Mutations in a minibinder designed against a polyketide cyclase

The target is a Poseidonocella sedimentorum protein annotated as polyketide cyclase / dehydrase and lipid transport.

Target sequence: MPIGVLYGRISDVDMLERLALRRGIEVQHRASTPRFAAGAVWDVRFHLRGRDRTLVTTLTGLEAPHSLRVEAVGTGLDAALAVDLVALSRSRTRLALDFVIRPRSMPARLLVQTMKLSRRRLKQTLTDRLEGVARRIENDYRRAL

Starting binder sequence: MEDEEEIVIDNIKLTITIENGVARLKIYIDDYDPEKYPNGKYEELSIEKLIEEIIDLIYDFIA

The two are predicted to dock like this:
Amino acid sequence: MPIGVLYGRISDVDMLERLALRRGIEVQHRASTPRFAAGAVWDVRFHLRGRDRTLVTTLTGLEAPHSLRVEAVGTGLDAALAVDLVALSRSRTRLALDFVIRPRSMPARLLVQTMKLSRRRLKQTLTDRLEGVARRIENDYRRAL
Amino acid sequence: MEDEEEIVIDNIKLTITIENGVARLKIYIDDYDPEKYPNGKYEELSIEKLIEEIIDLIYDFIA
């Protein structure tokens, strides 16, 4: 997939909002901010660990078709997402995501400590999900032959 | 490894790093090699599904 095509697919905000909602993640654009430019802001609401959580999410930078930079501020934590696209060839692209959580409160520090203590179980959970994805894609590929 | 875990399956690599009180998830997804998949393995529907799985990966990371 050419880099410009992939960039267009991952920057389709309406689609991203719909996919997030399927996970119970509500994303609302602040109408006073740009729709998809530096300074765009969304209010994000989701349920995590028995509580409703909110993040104020800002698109802090973008360089089409190469990069997106997002920062989010919540109660007791900061998060950042960096998305980078690299053309491997005219028709092949690398998608790189870098997601980071920086705790600012004791509950958020406890969350990170829990993640550290259960690192092997977290690895297994993500491994199982990736194996399911790979199997599903392979089955879809075989059906298309 | 010290505070890092790595998962590699097909064209996808994840790195989990928890150090100095900070949690980080890196995801790298390369397009499939046309030598292995001459008709392409990515399709329009597969990209939307891949984005869904990325959302799920991030959620599972923090859940």
């Amino acid at each position: 997939m050419p880099i410009g095509v992939l960039y267009g697919r991952i920057s389709d905000v309406d689609m991203l909002e719909r996919l997030a909602l399927r996970r119970g993640i509500e994303v609302q654009h602040r109408a006073s901010t740009p729709r998809f430019a530096a300074g765009a802001v969304w209010d994000v609401r989701f349920h995590l660990r028995g509580r409703d959580r909110t993040l104020v999410t800002t698109l802090t930078g973008l360089e089409a078709p190469h990069s997106l930079r997002v920062e989010a501020v919540g109660t007791g934590l900061d998060a950042a997402l960096a998305v980078d696209l690299v053309a491997l060839s005219r028709s092949r692209t690398r998608l790189a995501l870098d997601f980071v959580i920086r705790p600012r409160s004791m509950p958020a520090r406890l969350l990170v400590q829990t993640m550290k203590l259960s690192r092997r179980r977290l690895k297994q959970t993500l491994t199982d999900r990736l194996e399911g994805v790979a199997r599903r894609i392979e089955n879809d590929y075989r059906r298309a032959l | 490894m010290e505070d890092e875990e790595e998962i590699v399956i097909d064209n996808i690599k994840l790195t989990i790093t928890i150090e100095n009180g900070v949690a980080r998830l890196k995801i790298y997804i390369d397009d499939y090699d046309p030598e292995k998949y001459p008709n392409g393995k990515y399709e329009e529907l597969s990209i939307e599904k891949l984005i869904e799985e990325i959302i799920d990966l991030i959620y599972d990371f923090i859940a």

All structures and changes in binding described here are predicted by computation, and none is measured.

Candidate 1 changes binder glycine 21 to tryptophan, alanine 23 to tyrosine and aspartate 56 to tryptophan. It should bind the target less avidly than the starting design, which remains the running best. Trp21 reaches target Arg109 and Gln113 from a loop. Tyr23 keeps its backbone hydrogen bond to target Ile101 but leaves Val112, and binder Ile18 and Phe61 lose target Met115. In the helix, Trp56 cannot form the aspartate's salt bridges to target Arg23 and Arg129. Crowding and lost charge pairing are both plausible causes.

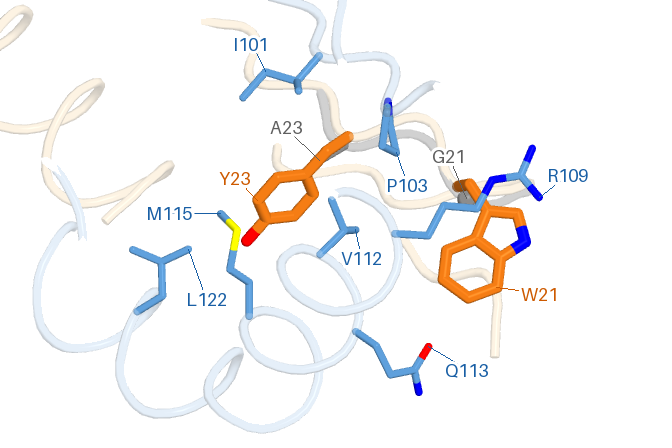
Alanine 23 to tyrosine and glycine 21 to tryptophan near target Ile101, Arg109 and Met115, with old side chains gray, new ones orange and target residues blue. Each close-up shows one of several predicted models, with close polar atoms joined by dashes; the discussion ignores those that don't recur across predictions.

Candidate 2 changes glutamate 6 to tyrosine, leucine 25 to glutamate and lysine 41 to glutamate. As a result, much of the predicted affinity is lost. No reliable bound arrangement emerges, so only the old contacts offer clues. Binder Glu6 only grazes target Lys123, but Leu25, in the third strand, pairs its backbone with target Phe99, and Lys41 forms a salt bridge with target Glu138. A charge beside the nonpolar Phe99, or repulsion from Glu138, could be responsible.

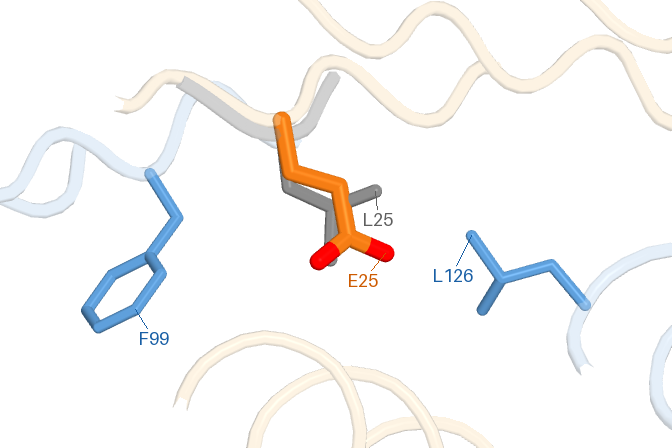
Leucine 25 to glutamate, with target Phe99 and Leu126.

Candidate 3 changes isoleucine 62 to histidine, which is predicted to leave a weaker binder. At the end of the binder's helix, Ile62 lies against target Leu48, Phe99 and Ile101. The histidine gains a backbone hydrogen bond to target Arg49 but loses Phe99. A flat, polar ring probably fits this hydrophobic recess less well.

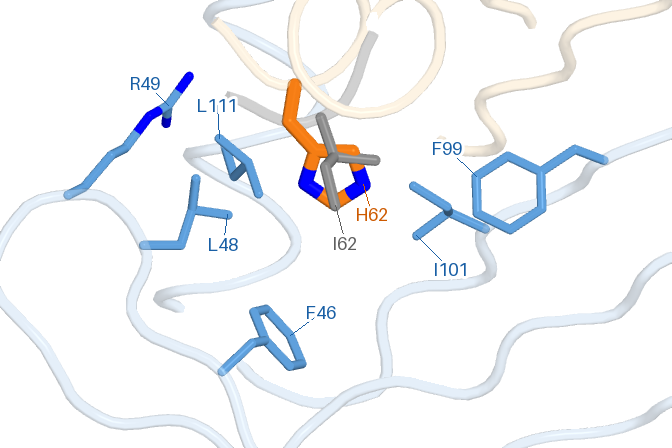
Isoleucine 62 to histidine, with target Leu48, Arg49, Phe99 and Ile101.

Candidate 4 changes alanine 23 to glycine, leucine 25 to valine and isoleucine 58 to methionine. It should bind less avidly than the running best. Binder Gly23 and Val25 preserve the backbone pairing with target Ile101 and Phe99, and Met58 still meets Phe99. Without its methyl group, however, position 23 loses target Val112 and Met115. Glycine also tends to loosen a strand, although the loss cannot be assigned to it alone.

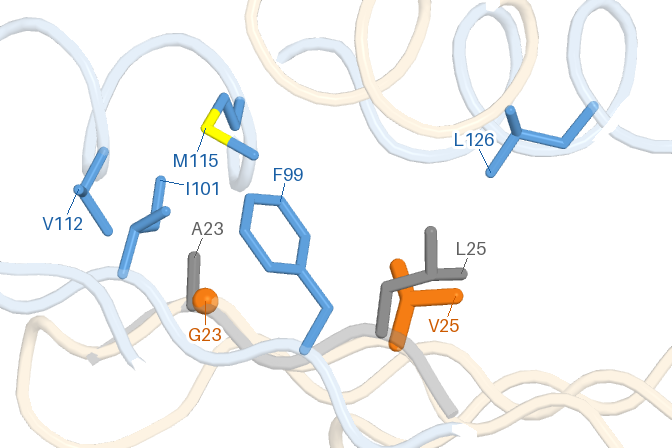
Alanine 23 to glycine and leucine 25 to valine, with target Phe99, Ile101, Val112 and Met115.

Candidate 5 changes aspartate 31 to glutamate. Predicted affinity is neither gained nor lost, and the aspartate stays. In the loop after the third strand, either acid hydrogen-bonds to the backbone of target Met1 and Thr93 and rests against Arg92. The longer glutamate adds some contact with Met1, to little apparent effect.

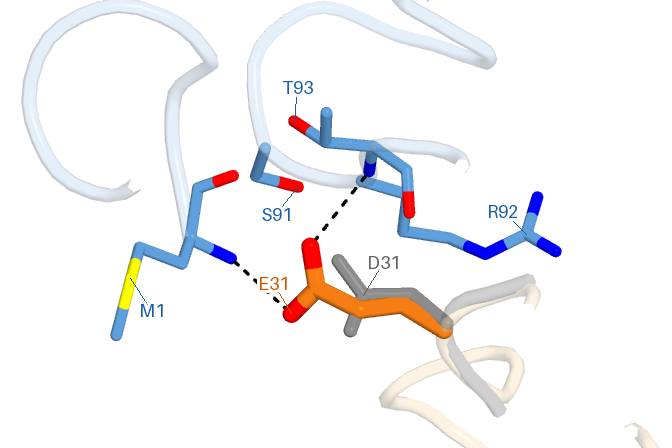
Aspartate 31 to glutamate, with target Met1, Arg92 and Thr93.

Candidate 6 changes glutamate 5 to alanine, lysine 41 to asparagine and aspartate 56 to glutamate. These mutations leave a binder predicted to be about equally good, and they are not kept. Binder Ala5 gives up salt bridges to target Arg119 and Lys123, and Asn41 gives up the one to Glu138, while Glu56 still pairs with Arg23 and Arg129. The lost bridges may be worth little, as is common where water competes for the charges.

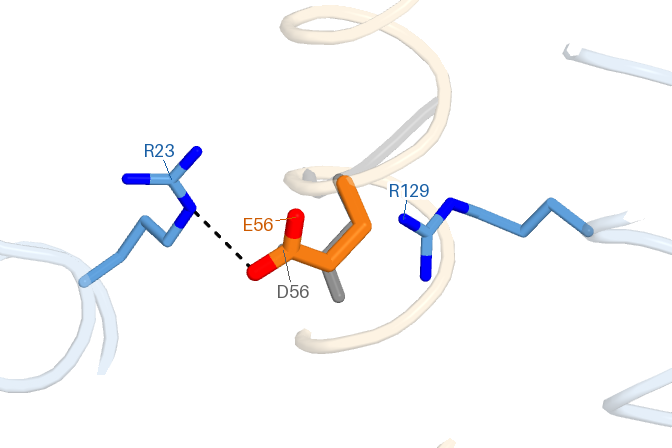
Aspartate 56 to glutamate, with target Arg23 and Arg129.

Candidate 7 changes isoleucine 55 to phenylalanine. It should bind more avidly than the running best, and it takes over that role. In the middle of the binder's helix, the isoleucine touches target Leu19 and Arg23, whereas the phenylalanine lies on Leu19 and Ala20. The ring may cover more nonpolar surface beside the small alanine. Binder Glu52 also gains contact with target Arg23, and Glu44 with Tyr141.

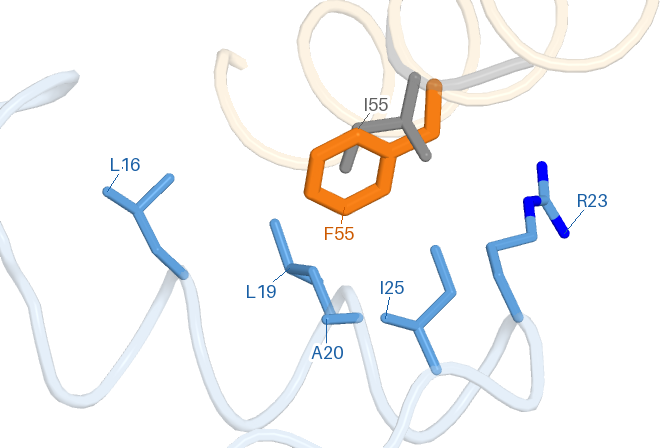
Isoleucine 55 to phenylalanine, with target Leu16, Leu19, Ala20 and Arg23.

Candidate 8 changes leucine 57 to isoleucine. Computed affinity is essentially unchanged, and the leucine is retained. This helix position shifts its contact from target Arg129 to the neighboring Leu130. The two side chains have the same size and similar hydrophobicity, which seems to matter more here than where they branch.

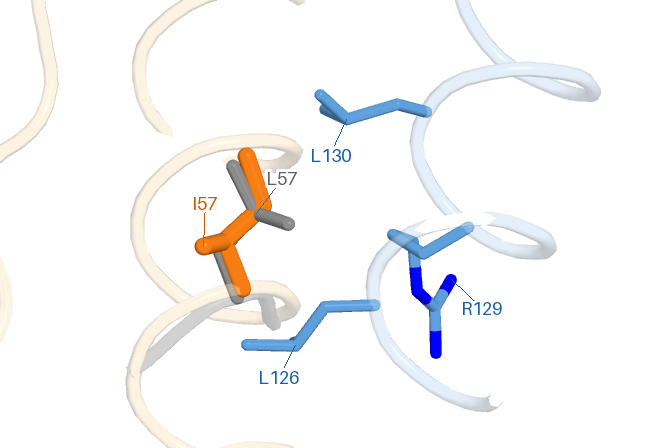
Leucine 57 to isoleucine, with target Leu126, Arg129 and Leu130.

Candidate 9 changes leucine 14 to isoleucine, asparagine 39 to aspartate and leucine 57 to serine. The result is predicted to be a weaker binder. In the second strand, Ile14 keeps target Leu126, trades Leu130 for Thr127 and gains a backbone hydrogen bond to Lys123. Binder position 39 has no lasting target contact in either form, and Ser57 only brushes target Leu126 and Arg129. Thinner hydrophobic cover on this target helix is a likely cause.

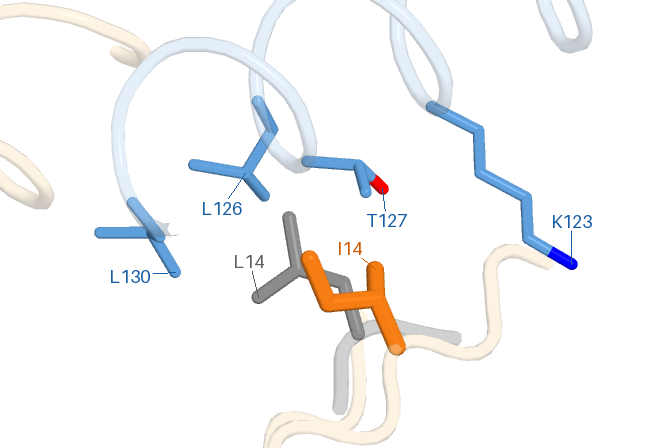
Leucine 14 to isoleucine, with target Lys123, Leu126, Thr127 and Leu130.

Candidate 10 changes only leucine 57 to serine. It should bind far less avidly than the running best. The serine touches target Leu126 and hydrogen-bonds to Arg129, but binder Leu14 loses target Leu130. A small polar group apparently cannot replace the leucine's bulk, and serine is also less favorable in a helix. The contacts do not explain why the loss exceeds that of candidate 9.

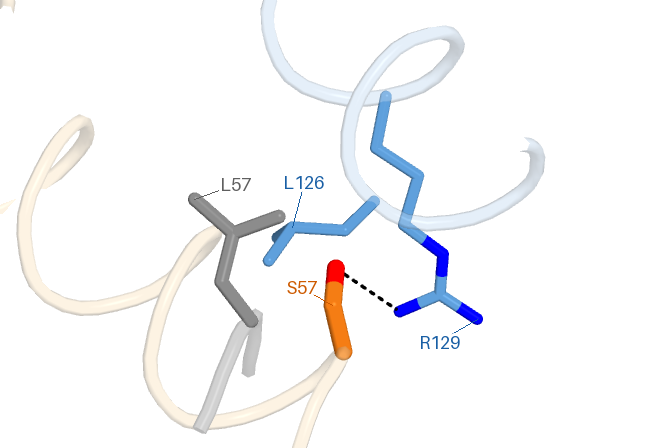
Leucine 57 to serine, with target Leu126 and Arg129.

Candidate 11 changes isoleucine 18 to phenylalanine, lysine 26 to isoleucine and glutamate 53 to leucine. As a result, predicted affinity is gained, and this becomes the running best, with Phe55 carried along. In the second strand, Phe18 keeps target Met115 and Lys116 and extends to Arg119 and Leu122. Ile26 lies against target Asp98, as the lysine did. Leu53 gives up a salt bridge to target Arg136 but adds Arg129 and Leu130 to its contact with Val133. Broader nonpolar packing, including against the hydrocarbon stems of basic residues, may explain the gain, though no mutation can be credited individually.

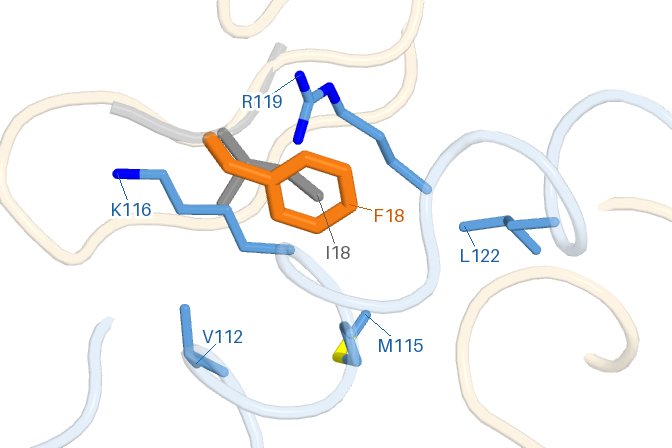
Isoleucine 18 to phenylalanine, with target Met115, Lys116, Arg119 and Leu122.

Candidate 12 changes leucine 57 to serine in this new background, which leaves a weaker binder in the prediction. The leucine here touches both target Arg129 and Leu130. The serine again hydrogen-bonds to Arg129 but does not reach Leu130, and binder Leu14 again loses that residue. The repetition suggests that Leu57 supports a shared hydrophobic cluster.

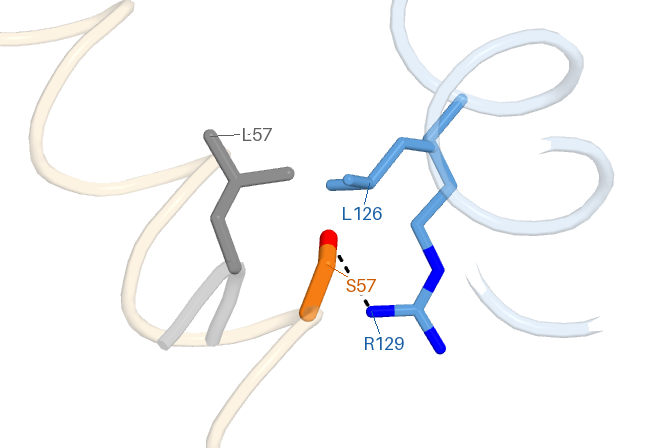
Leucine 57 to serine near target Leu126 and Arg129, with the old binder laid onto the new pose.

Candidate 13 changes phenylalanine 18 to arginine, glutamate 48 to serine and isoleucine 51 to lysine. It should bind less avidly than the running best. The binder shifts on the target, and Arg18 exchanges the ring's packing for a hydrogen bond to the backbone of target Gln113. Binder Ser48 loses a salt bridge to target Arg18, and Lys51 leaves target Leu16 and Leu19 for Arg9, Ile10 and Met15. Positive charges probably suit neither site, since both are nonpolar patches bordered by basic residues.

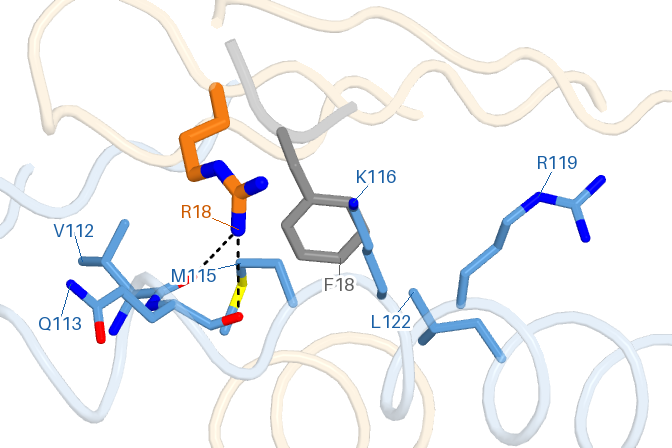
Phenylalanine 18 to arginine, with target Gln113, Met115, Lys116, Arg119 and Leu122.

Candidate 14 changes glutamate 5 to tyrosine, isoleucine 12 to phenylalanine and leucine 25 to isoleucine. Modelled affinity is neither gained nor lost, and the set is dropped. Binder Tyr5 lies along target Arg119 and Lys123 without salt bridges, Phe12 adds target Val133, and Ile25 adds side-chain contact with Phe99. These gains may be offset as binder Ile16 loses target Leu122 and Phe18 loses Arg119.

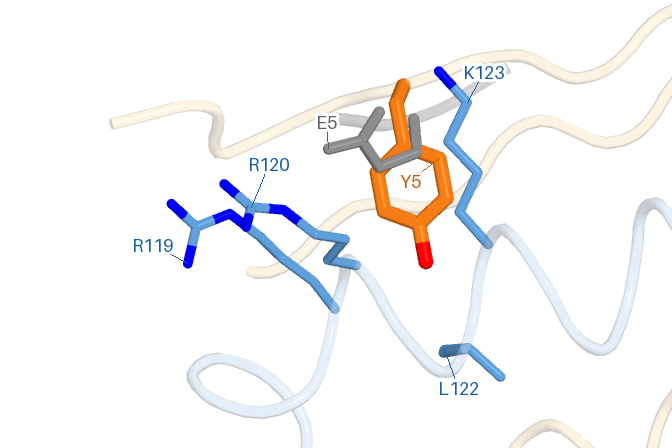
Glutamate 5 to tyrosine, with target Arg119, Leu122 and Lys123.

Candidate 15 changes asparagine 39 to aspartate, leaving a binder expected to be equally good, so the asparagine stays. This loop residue now hydrogen-bonds to target Tyr141 through its backbone. The bond survives the mutation, consistent with the side chain mattering little.

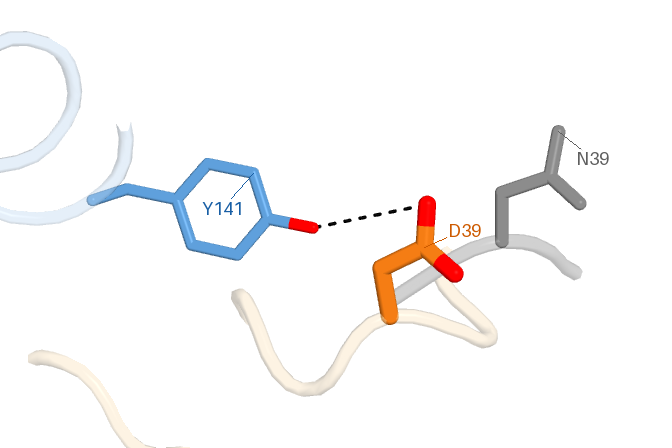
Asparagine 39 to aspartate, with target Tyr141.

Candidate 16 changes isoleucine 62 to threonine. It should bind about as avidly as the running best and does not replace it. Both residues touch target Leu48 and make a backbone hydrogen bond to Arg49. Threonine shares isoleucine's branched shape, which may be why it is tolerated where histidine was not, although the binder's background also differs.

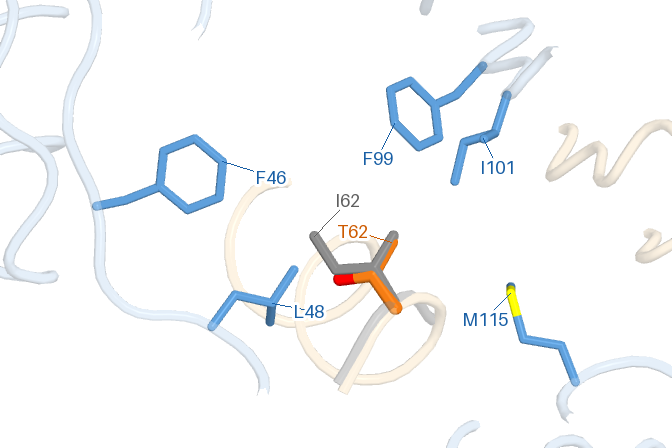
Isoleucine 62 to threonine, with target Leu48, Phe99 and Ile101.

Candidate 17 changes aspartate 56 to asparagine. Predicted affinity stays about level, and the aspartate is retained. The salt bridges to target Arg23 and Arg129 give way to a hydrogen bond with Arg23 and packing against Arg129. Binder Glu52 also loses its bridge to target Arg23. A neutral polar group appears sufficient between these arginines.

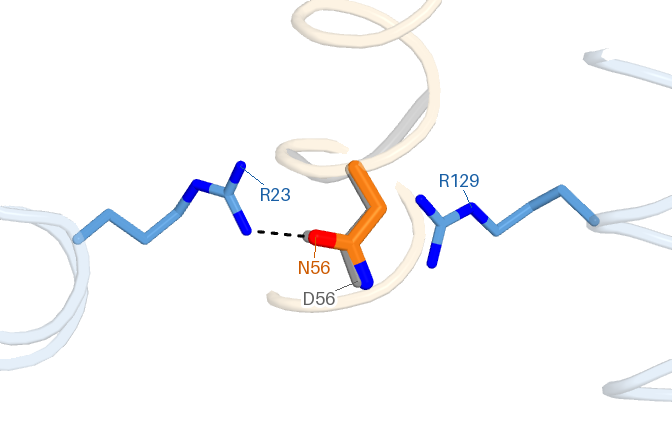
Aspartate 56 to asparagine, with target Arg23 and Arg129.

Candidate 18 changes phenylalanine 55 back to isoleucine. This leaves an equally good binder by prediction, and Phe55 stays. The isoleucine keeps target Leu19 and Arg23 and loses only Ala20. The ring's advantage in candidate 7 may therefore depend on the rest of the binder, and the contacts do not show why it fades.

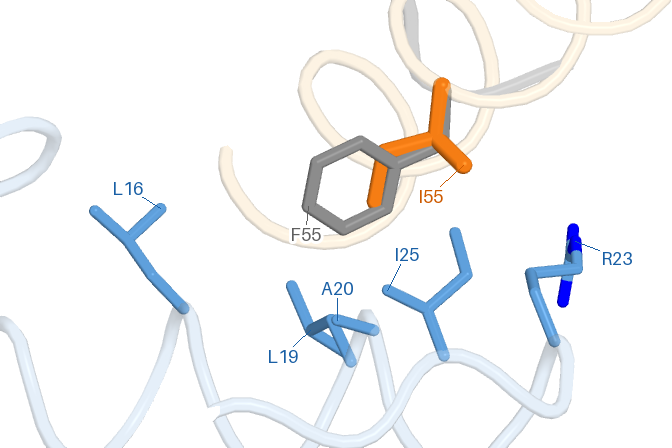
Phenylalanine 55 to isoleucine, with target Leu19, Ala20 and Arg23.

Candidate 19 changes aspartate 30 to glutamate, lysine 41 to glutamate and glutamate 52 to serine. It should bind less avidly than the running best. Binder Glu30 still touches target Leu88 and Arg94 but loses the salt bridge to Arg94, perhaps because it is too long. Ser52 gives up packing on target Leu19 and bridges to Arg22 and Arg23, leaving a backbone hydrogen bond to Arg23. Glu41 loses the lysine's faint contact with target Tyr141. The combined loss of charge pairs and packing may account for the decline.

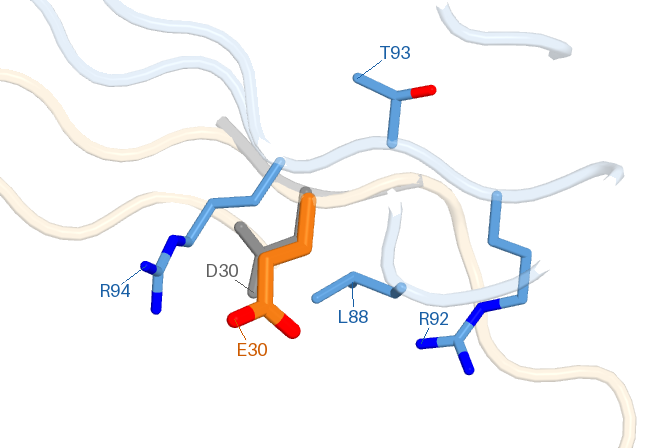
Aspartate 30 to glutamate, with target Leu88, Arg92 and Arg94.

The best design overall is candidate 11, which differs from the start by Phe18, Ile26, Leu53 and Phe55. It is predicted to bind more strongly than the starting design, with a confidently modelled interface.

Final binder sequence: MEDEEEIVIDNIKLTITFENGVARLIIYIDDYDPEKYPNGKYEELSIEKLIELIFDLIYDFIA

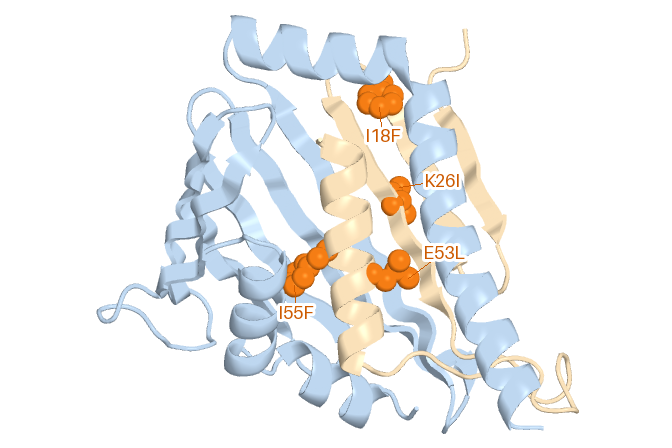
The final complex, with the target pale blue, the binder pale orange and the side chains that differ from the start as orange spheres.

The predictions favor a binder whose third strand pairs with the target's backbone, from binder Ala23 at target Ile101 to Asp31 at Thr93, with hydrophobic side chains covering the adjacent helices. The clearest requirement is at binder position 57, beside target Arg129 and Leu130, where leucine or isoleucine serves and serine is consistently unfavorable. Phe18 against target Met115 and Leu122, and Leu53 against Leu130 and Val133, are favored as a set with Ile26. Facing target Leu19, binder position 55 accepts phenylalanine or isoleucine, and position 62 accepts isoleucine or threonine beside target Leu48. Less certainly, because they were mutated only in combination, binder position 23 seems to want alanine, and positions 25 and 51 an aliphatic side chain.

Around this core, acidic residues complement the target's many arginines. The predictions tolerate loss of the charge at binder position 5 or 56, but favor keeping Asp30 and Glu52, which were replaced only together with Lys41. They argue against histidine at position 62 and, with the same caution about combined mutations, against tyrosine or glycine at position 23 and charged side chains at positions 18, 25 and 51.